A helical surface that mixes charged and greasy side chains sets a binder two tasks: to cover the nonpolar patches, and to give the polar groups it shields from water a suitable partner. The ECF RNA polymerase sigma factor SigE presents such a surface, and the binder here is a nanobody of 118 residues. Every structure and every effect on binding comes from computation, not experiment.

Target sequence: MEEKQLVKLAKGGDRRAFEALVSSCAKEIYNLALRLCGDRHKAQDIAQDAFVNAYKSIASFREDSPFSAWVRRIAVNAWKNTVRYEIRRFFTKHDSLDDNYESDDGEIKKQYASSDPPADKVLEDRQKNDSIYAVLALLNPDAREMIVLRDMEEKSYEEIAAMTGLNEGTVKSRIARAREAFKQKFIKMQGEKNES

Starting nanobody: EVQLVESGGGLVQPGGSLRLSCTASGMFFLILRMGWYRQAPGNQRELAATISFLRATTYADSVKGRFTISRDKNTVYLQMNSLKPEDTAVYYCHLEILDLRTRGVDYWGQGTQVTVSS

Structure prediction before any mutation:
Amino acid sequence: MEEKQLVKLAKGGDRRAFEALVSSCAKEIYNLALRLCGDRHKAQDIAQDAFVNAYKSIASFREDSPFSAWVRRIAVNAWKNTVRYEIRRFFTKHDSLDDNYESDDGEIKKQYASSDPPADKVLEDRQKNDSIYAVLALLNPDAREMIVLRDMEEKSYEEIAAMTGLNEGTVKSRIARAREAFKQKFIKMQGEKNES
Amino acid sequence: EVQLVESGGGLVQPGGSLRLSCTASGMFFLILRMGWYRQAPGNQRELAATISFLRATTYADSVKGRFTISRDKNTVYLQMNSLKPEDTAVYYCHLEILDLRTRGVDYWGQGTQVTVSS
Repeated sequence: MEEKQLVKLAKGGDRRAFEALVSSCAKEIYNLALRLCGDRHKAQDIAQDAFVNAYKSIASFREDSPFSAWVRRIAVNAWKNTVRYEIRRFFTKHDSLDDNYESDDGEIKKQYASSDPPADKVLEDRQKNDSIYAVLALLNPDAREMIVLRDMEEKSYEEIAAMTGLNEGTVKSRIARAREAFKQKFIKMQGEKNES
Repeated sequence: EVQLVESGGGLVQPGGSLRLSCTASGMFFLILRMGWYRQAPGNQRELAATISFLRATTYADSVKGRFTISRDKNTVYLQMNSLKPEDTAVYYCHLEILDLRTRGVDYWGQGTQVTVSS
């Protein structure tokens, strides 16, 4: 059965049609979640949440993109919400590290003070992939999203624009900034790795 | 790869209550449905209740209003109230999972005895 027919049925409340749509892209959505969060169990949770949210929102799906691309956007948003929750919880639970923590005006030092060089993480070639993910974890979520979609998922600029609702020029510029941020942090990590 | 851990069950008087649980672990993309089937001696295994990842529930007519199925991520619960002798059976946890091959696959638990007698 074609995707357009399944989408029509699912919008009408046909849960079996929606399950068929889910089955057609579950692997793709899971792999995206895994690349974004780096944890297999979190990836399962993110993918499940994305499909549940897609079901709740299917009436608003405009069908100007493939179903899987639409669910990818939902999955990225679910992941970003998880990141925001963890950052907020970190603020509220780690306020005593320096005891200088204030809520106003960027008196938040510890989010930058923990940039002590990870010298104890200096390991050889099998750490090359771990070094890439370590750098990705240092990027803000929007930058990490762009690197994952463009450089790991190999989506075209047009596909990313359609998925994110951004125009192509904005996508190009965000990818360029994300790559520069990645490069600078990667070089910094390598410089610390080579110091002796 | 997928493993099921069942708990609950036992002996209870008519009118009593029991709560079954079943937790799935392992490598899969999504659990489409979780639920309970039951089998009395000499009978075929029959549906008691299911819940989908979309929260759609299905109950056998014989348990409606007395049993409540619920789901928390990878754990399913069956609250059984107002138990009757005819509810006596082995209750099997059942999962329909999209595994790493993206196919719907059925998994069954070992079964949990529920006995309702005075």

Numbering is sequential along each chain and follows no antibody scheme. The target offers charges at R15, R16 and E19, nonpolar surface at F18, V22, A26, Y30, F51, V52 and Y55, and amides at Q44 and Q48. The nanobody meets them mainly through its loops CDR1, CDR2 and CDR3. Each round mutates the best binder so far, called the reference, and is judged against it.

In round 1, with L98Y in place, the binder is predicted to underperform the reference. Its CDR3 leucine rests against target S23, whereas the variant cannot be placed with confidence. The larger ring may not fit there, and leucine stays.

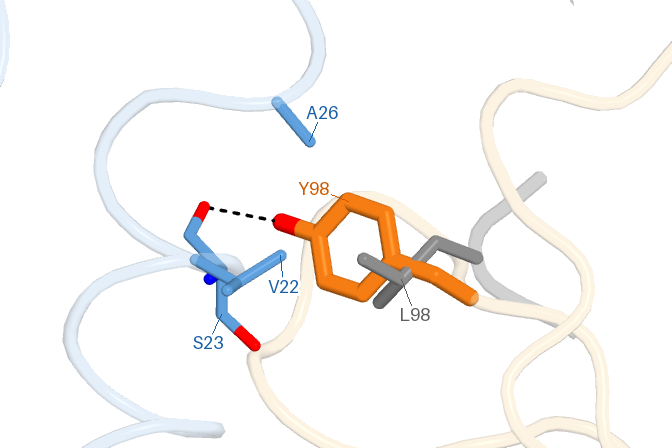
L98Y near target V22, S23 and A26, with the old side chain gray, the new one orange and target residues blue. These views use one predicted model apiece and draw its polar contacts as dashes; only those that persist from model to model count as bonds in the text.

In round 2, F28L/F53Y/L54P yields a binder computed to be about equivalent to the reference. The pose, however, is different. Binder position 28 loses target Q44, position 54 leaves target R15, F18 and Y55, and position 53 trades target F18, V22 and F51 for I187. The tie therefore says little about what the original site tolerates, and the mutations are dropped.

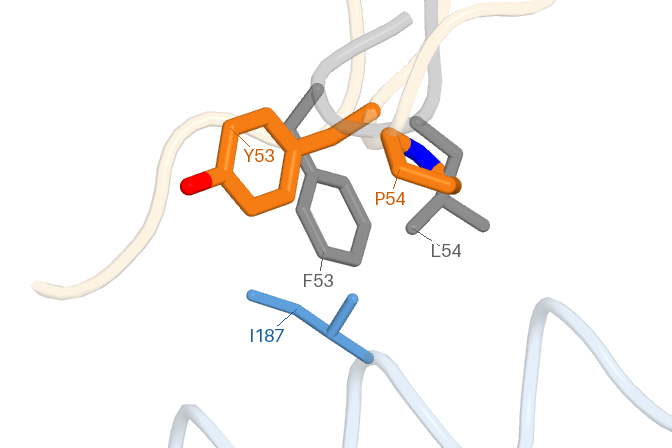
F53Y and L54P with target I187, the old binder laid onto the new pose.

In round 3, provided S52D is present, the binder's hold is expected to tighten. The CDR2 serine has no steady partner, while aspartate forms a salt bridge with target R15. That pairing apparently outweighs both the nearby negative charge of target E19 and the loss of contact between binder T102 and target K27. S52D enters the reference.

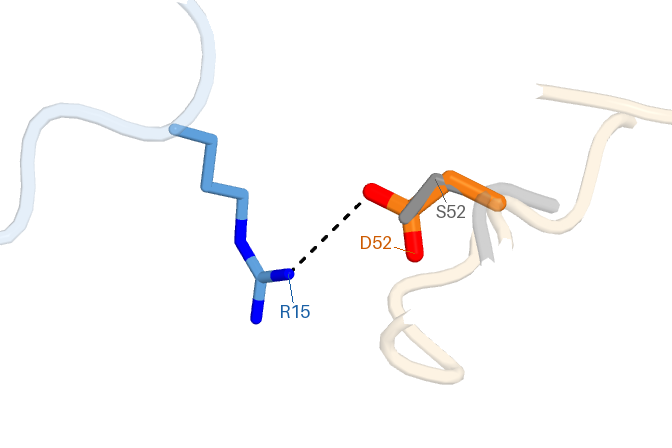
S52D beside target R15.

With F28N in place in round 4, the binder falls far below the reference in predicted binding. F28, in CDR1, lies against target Q44 and hydrogen-bonds to it through the backbone; the variant has no reliable pose. Since asparagine has the same backbone, the large side chain probably helps hold the loop where that bond can form.

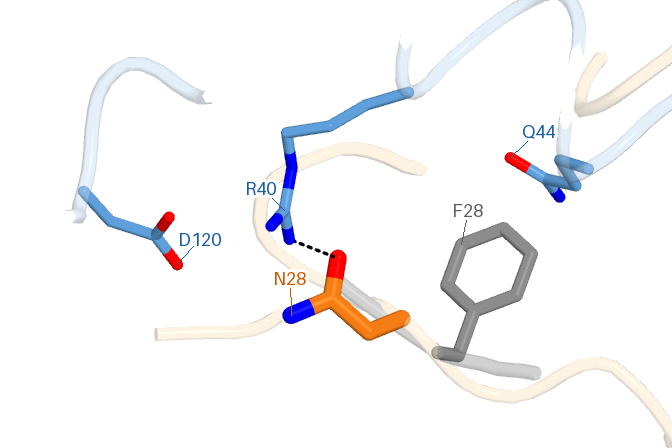
F28N with target R40, Q44 and D120.

In round 5, R33W/F53R yields a far looser binder in the model. It removes the salt bridge from binder R33 to target E19 and puts a charge where binder F53 meets target F18. Either could explain why no convincing complex emerges, and neither is kept.

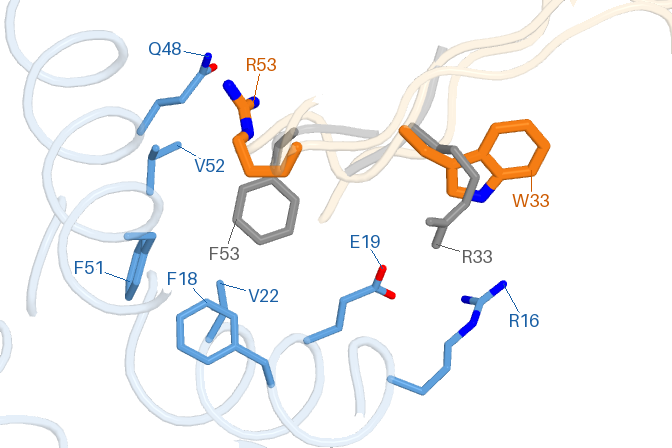
R33W/F53R laid onto the earlier pose, near target F18, E19, V22 and F51.

In round 6, with L30D/R33Q present, the predicted hold loosens greatly. In the reference, binder L30 lies against target Q48 and binder R33 pairs with target E19. The variant cannot be positioned reliably. A carboxylate is costly to bury and glutamine cannot form a salt bridge, so both mutations are suspect.

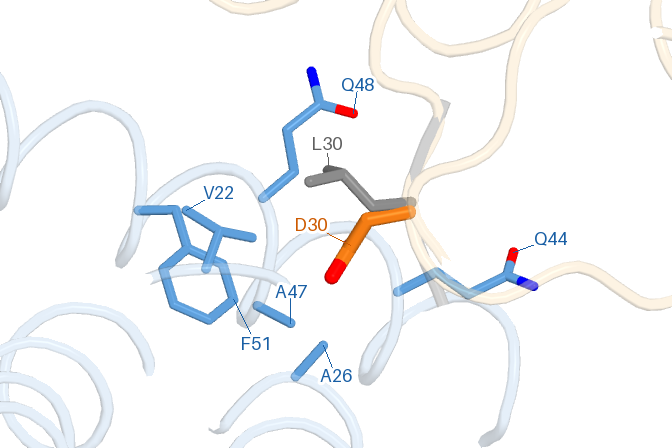
L30D laid onto the earlier pose, near target V22, Q48 and F51.

With F28T/F29D/R33H in round 7, the binder is computed to underperform the reference by a wide margin. The mutations remove the ring lying on target Q44, the ring covering target A26, K27 and Y30, and the arginine paired with target E19. No dependable pose remains, and the loss cannot be apportioned.

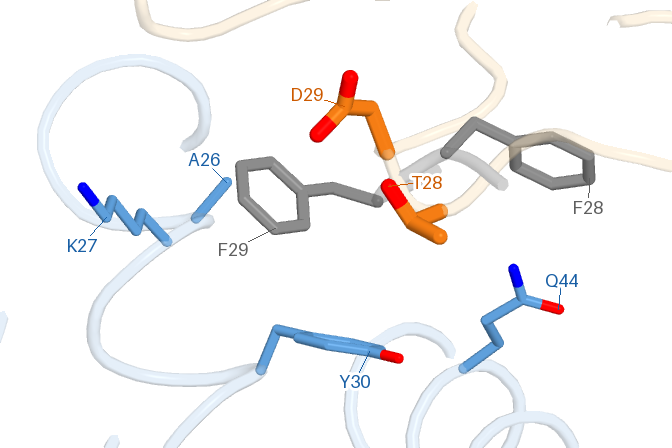
F28T and F29D laid onto the earlier pose, with target A26, K27, Y30 and Q44.

In round 8, L54V/G104R yields a binder predicted to be tighter. Binder L54 reaches target R15, F18, V52 and Y55, of which the shorter valine keeps only Y55. In CDR3, arginine replaces an unengaged glycine, forming a salt bridge with target E19 and lying against target R16 despite their like charges. Elsewhere, a backbone hydrogen bond from binder I31 to target Q48 appears as one from binder G26 to target Q44 disappears. The salt bridge is a plausible source of the gain, but neither mutation is tested alone. Both are carried forward.

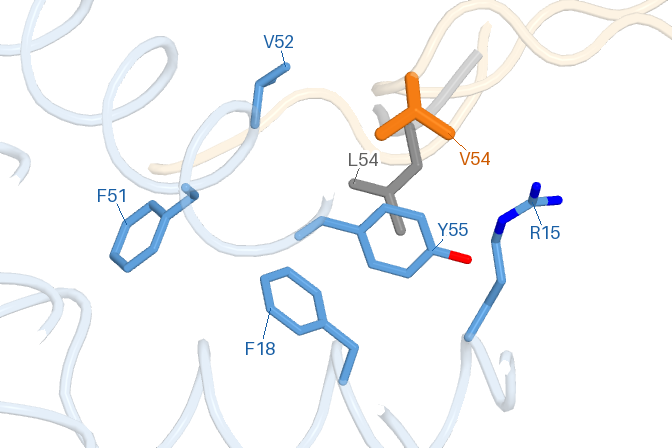
L54V among target R15, F18, F51, V52 and Y55.

In round 9, once F28H/F29Y/D52Y is present, the hold is expected to loosen sharply. The rings facing target Q44 and target A26, K27 and Y30 become more polar, and the aspartate paired with target R15 is gone. The variant's placement is uncertain, so keeping rings at binder positions 28 and 29 does not seem sufficient.

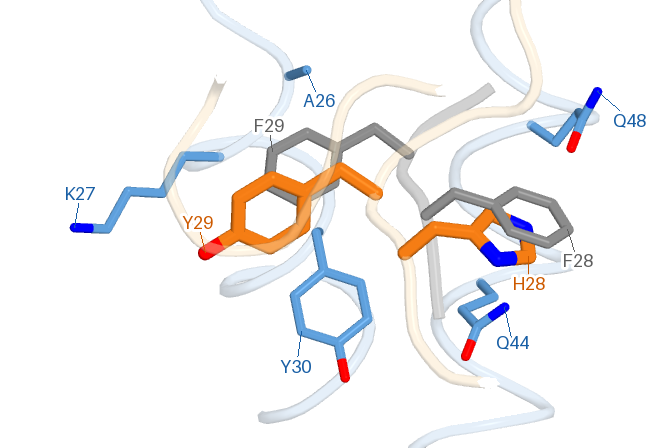
F28H and F29Y with target A26, K27, Y30, Q44 and Q48.

With M27D/L32F in place in round 10, the modelled binder trails the reference badly. Binder M27 lies along target Y30, R40 and Q44, but aspartate finds no lasting partner. Binder position 32 goes from resting on target E19 to grazing target Q48. The pose shifts: binder L30 and I31 gain contacts, but F28 loses its hydrogen bond and F29 leaves target A26 and K27. That displacement may account for the loss.

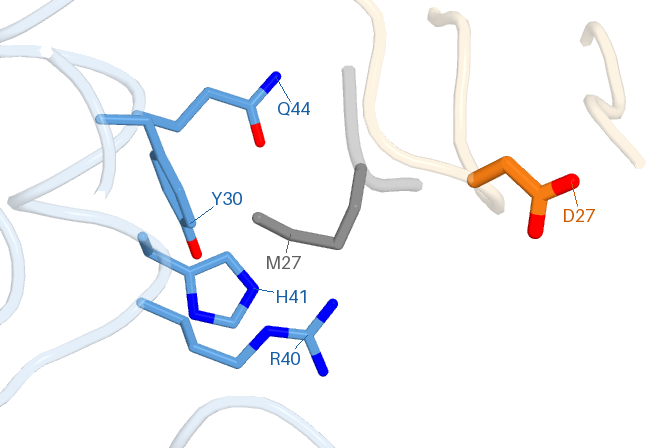
M27D with target Y30, R40, H41 and Q44.

In round 11, L30I/L32F yields a much looser binder by computation. The two leucines touch target Q48 and E19 respectively, and their replacements give no trustworthy pose. Both mutations remain nonpolar, which suggests a problem of shape, though the contacts cannot locate it.

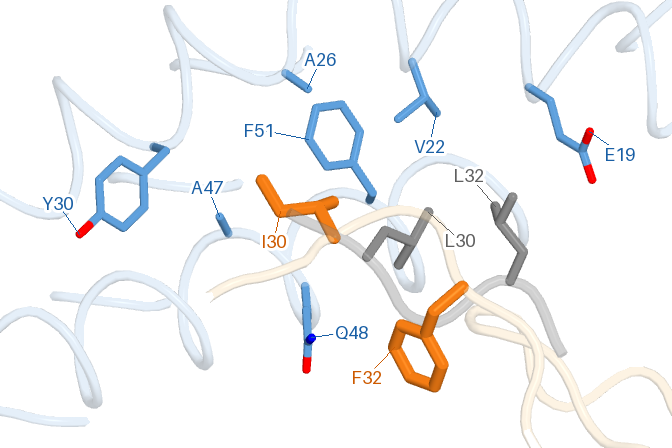
L30I/L32F near target E19, V22, Q48 and F51.

In round 12, provided F29E/A56Y/L98H is present, the hold is predicted to loosen. Binder Y56 meets target R15 more fully than alanine does, and binder H98 trades target V22 for A26 while hydrogen-bonding to the backbone of target S23. Binder E29 keeps target K27 and Y30 but loses A26. Replacing a ring with a carboxylate there may cost more than the new contacts return.

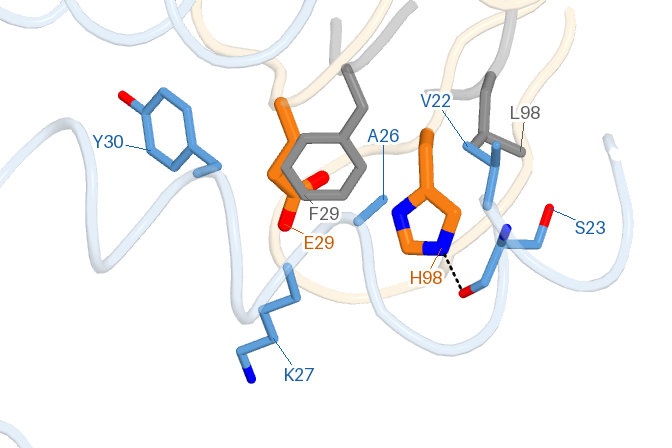
F29E and L98H with target V22, S23, A26, K27 and Y30.

With F28I/F29L/D52S in round 13, the binder is expected to underperform the reference. Binder L29 covers the same target residues as phenylalanine. Binder I28 still touches target Q44 but lacks the backbone hydrogen bond, and serine gives up the salt bridge to target R15. These polar losses are the likelier causes, and new contact between binder F53 and target V22 and F51 does not make up for them.

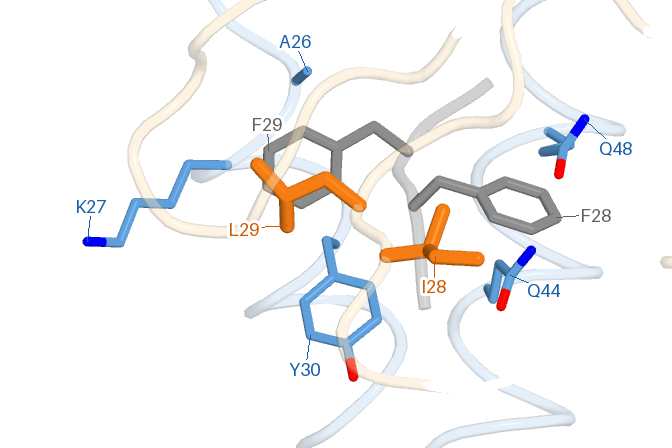
F28I and F29L with target A26, K27, Y30, Q44 and Q48.

In round 14, L32F/F53L/R55G, applied to the reference from round 8, yields a tighter predicted binder. Binder F32 keeps the leucine's contact with target E19 and extends to the nonpolar V22. Binder position 53 moves from target F18 and Y55 to Q48 and V52, while binder position 55 has no steady partner before or after. Framework K73 switches its salt bridge from target D45 to D49, binder R104 settles against target E19, and binder L30 and I31 release target Q48. All three mutations are kept. L32F also appears in the large losses of rounds 10 and 11, so its value may depend on its neighbours.

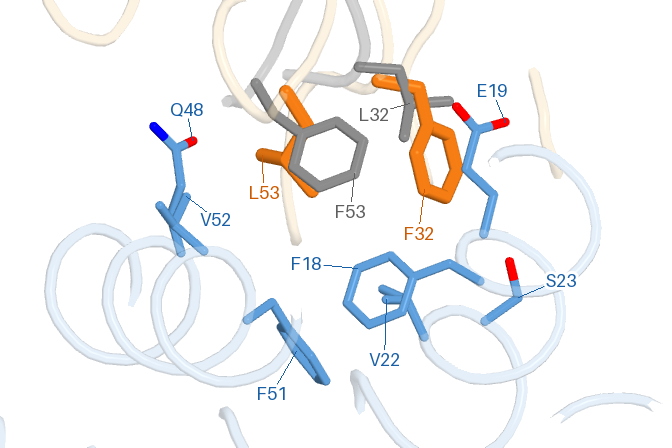
L32F and F53L among target F18, E19, V22, Q48 and V52.

In round 15, with F29I/L30I/T102G present, the computed hold stays about the same. Binder I29 adds target A26 to K27 and Y30, and binder I30 adds target Q48 to V22 and F51. Glycine gives up only a glancing contact with target S23 and K27. Other nonpolar side chains can apparently serve at binder positions 29 and 30, but added contacts need not bring a gain. The reference is unchanged.

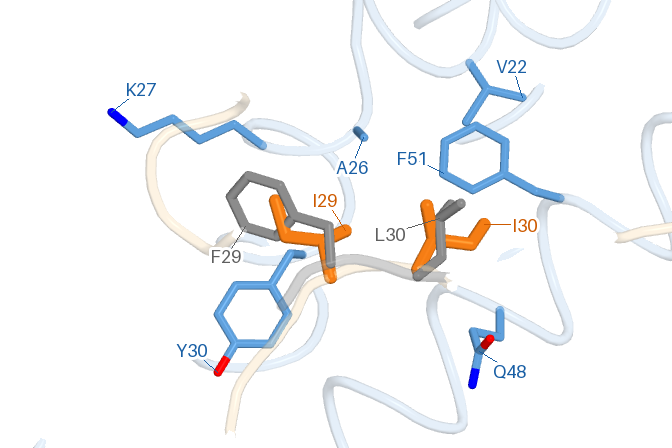
F29I and L30I with target V22, A26, K27, Y30, Q48 and F51.

With F32L in place in round 16, the binder is predicted to fall short of the reference. Leucine loses target V22 and only brushes E19, and the salt bridge from binder K73 to target D49 also goes. This reversal isolates one mutation from round 14 and shows that phenylalanine helps in this setting, probably through its longer reach.

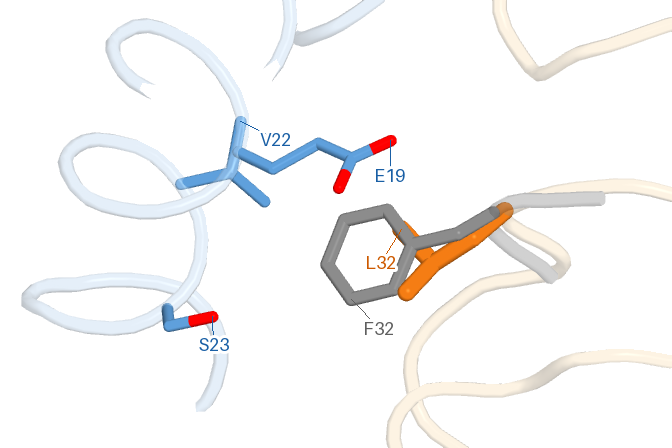
F32L beside target E19, V22 and S23.

In round 17, R33L yields a binder modelled as looser. The salt bridge to target E19 gives way to a faint contact with target R15. Although binder R104 also pairs with E19 in the reference, it does not seem to make R33 dispensable, and the arginine stays.

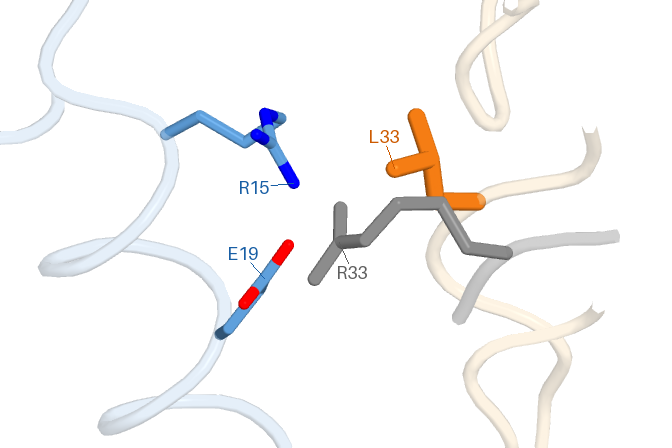
R33L beside target R15 and E19.

In round 18, provided F28M/I31L/D52E is present, the hold is expected to loosen greatly. The pose shifts, and binder M28 only skims target Q44, without the hydrogen bond. Binder L31 grazes target Q44 and Q48, where isoleucine has no steady contact. Binder E52 loses the salt bridge to target R15 and sits near the like charge of target E19. The acid's length may thus matter, although the other mutations could also drive the shift.

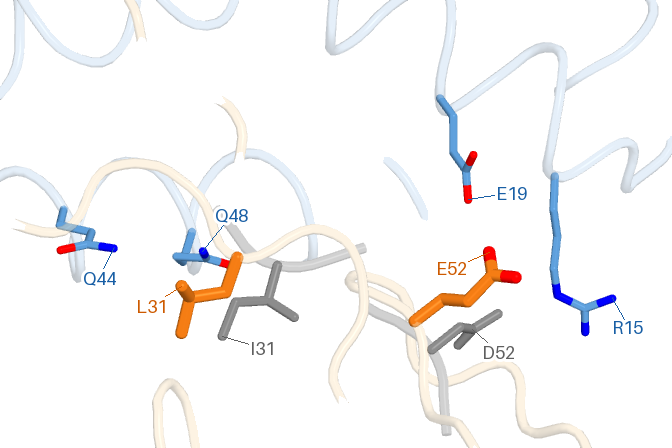
I31L and D52E with target R15, E19, Q44 and Q48.

The best design is the reference from round 14, which carries L32F/S52D/F53L/L54V/R55G/G104R. It is predicted to bind far better than the start, with moderate confidence in the modelled interface.

Final nanobody: EVQLVESGGGLVQPGGSLRLSCTASGMFFLIFRMGWYRQAPGNQRELAATIDLVGATTYADSVKGRFTISRDKNTVYLQMNSLKPEDTAVYYCHLEILDLRTRRVDYWGQGTQVTVSS

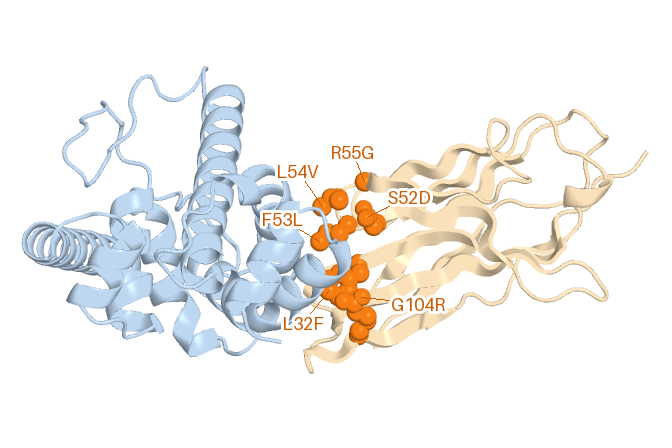
The final complex, with the target pale blue, the binder pale orange and side chains that differ from the start as orange spheres.

The predictions favor a binder that combines nonpolar cover with well-placed opposite charges. In CDR1 they favor F28 on target Q44 with its backbone hydrogen bond intact, nonpolar side chains at position 29 for target K27 and Y30 and at position 30 for target V22 and F51, and F32 reaching target V22. Binder L53 covers target Q48 and V52, binder V54 covers target R15 and Y55, binder A56 also meets R15, and binder L98 rests on target S23. The favored charges are D52 for target R15 and R33 for target E19, each supported by a single mutation. Binder R104 and K73 add salt bridges to target E19 and D49, though their separate worth is untested.

The predictions disfavor asparagine at binder position 28, leucine at 32 or 33, and tyrosine at 98. On the weaker evidence of combined mutations, they also argue against other replacements of F28, acids at 27, 29 or 30, and lengthening or neutralizing D52.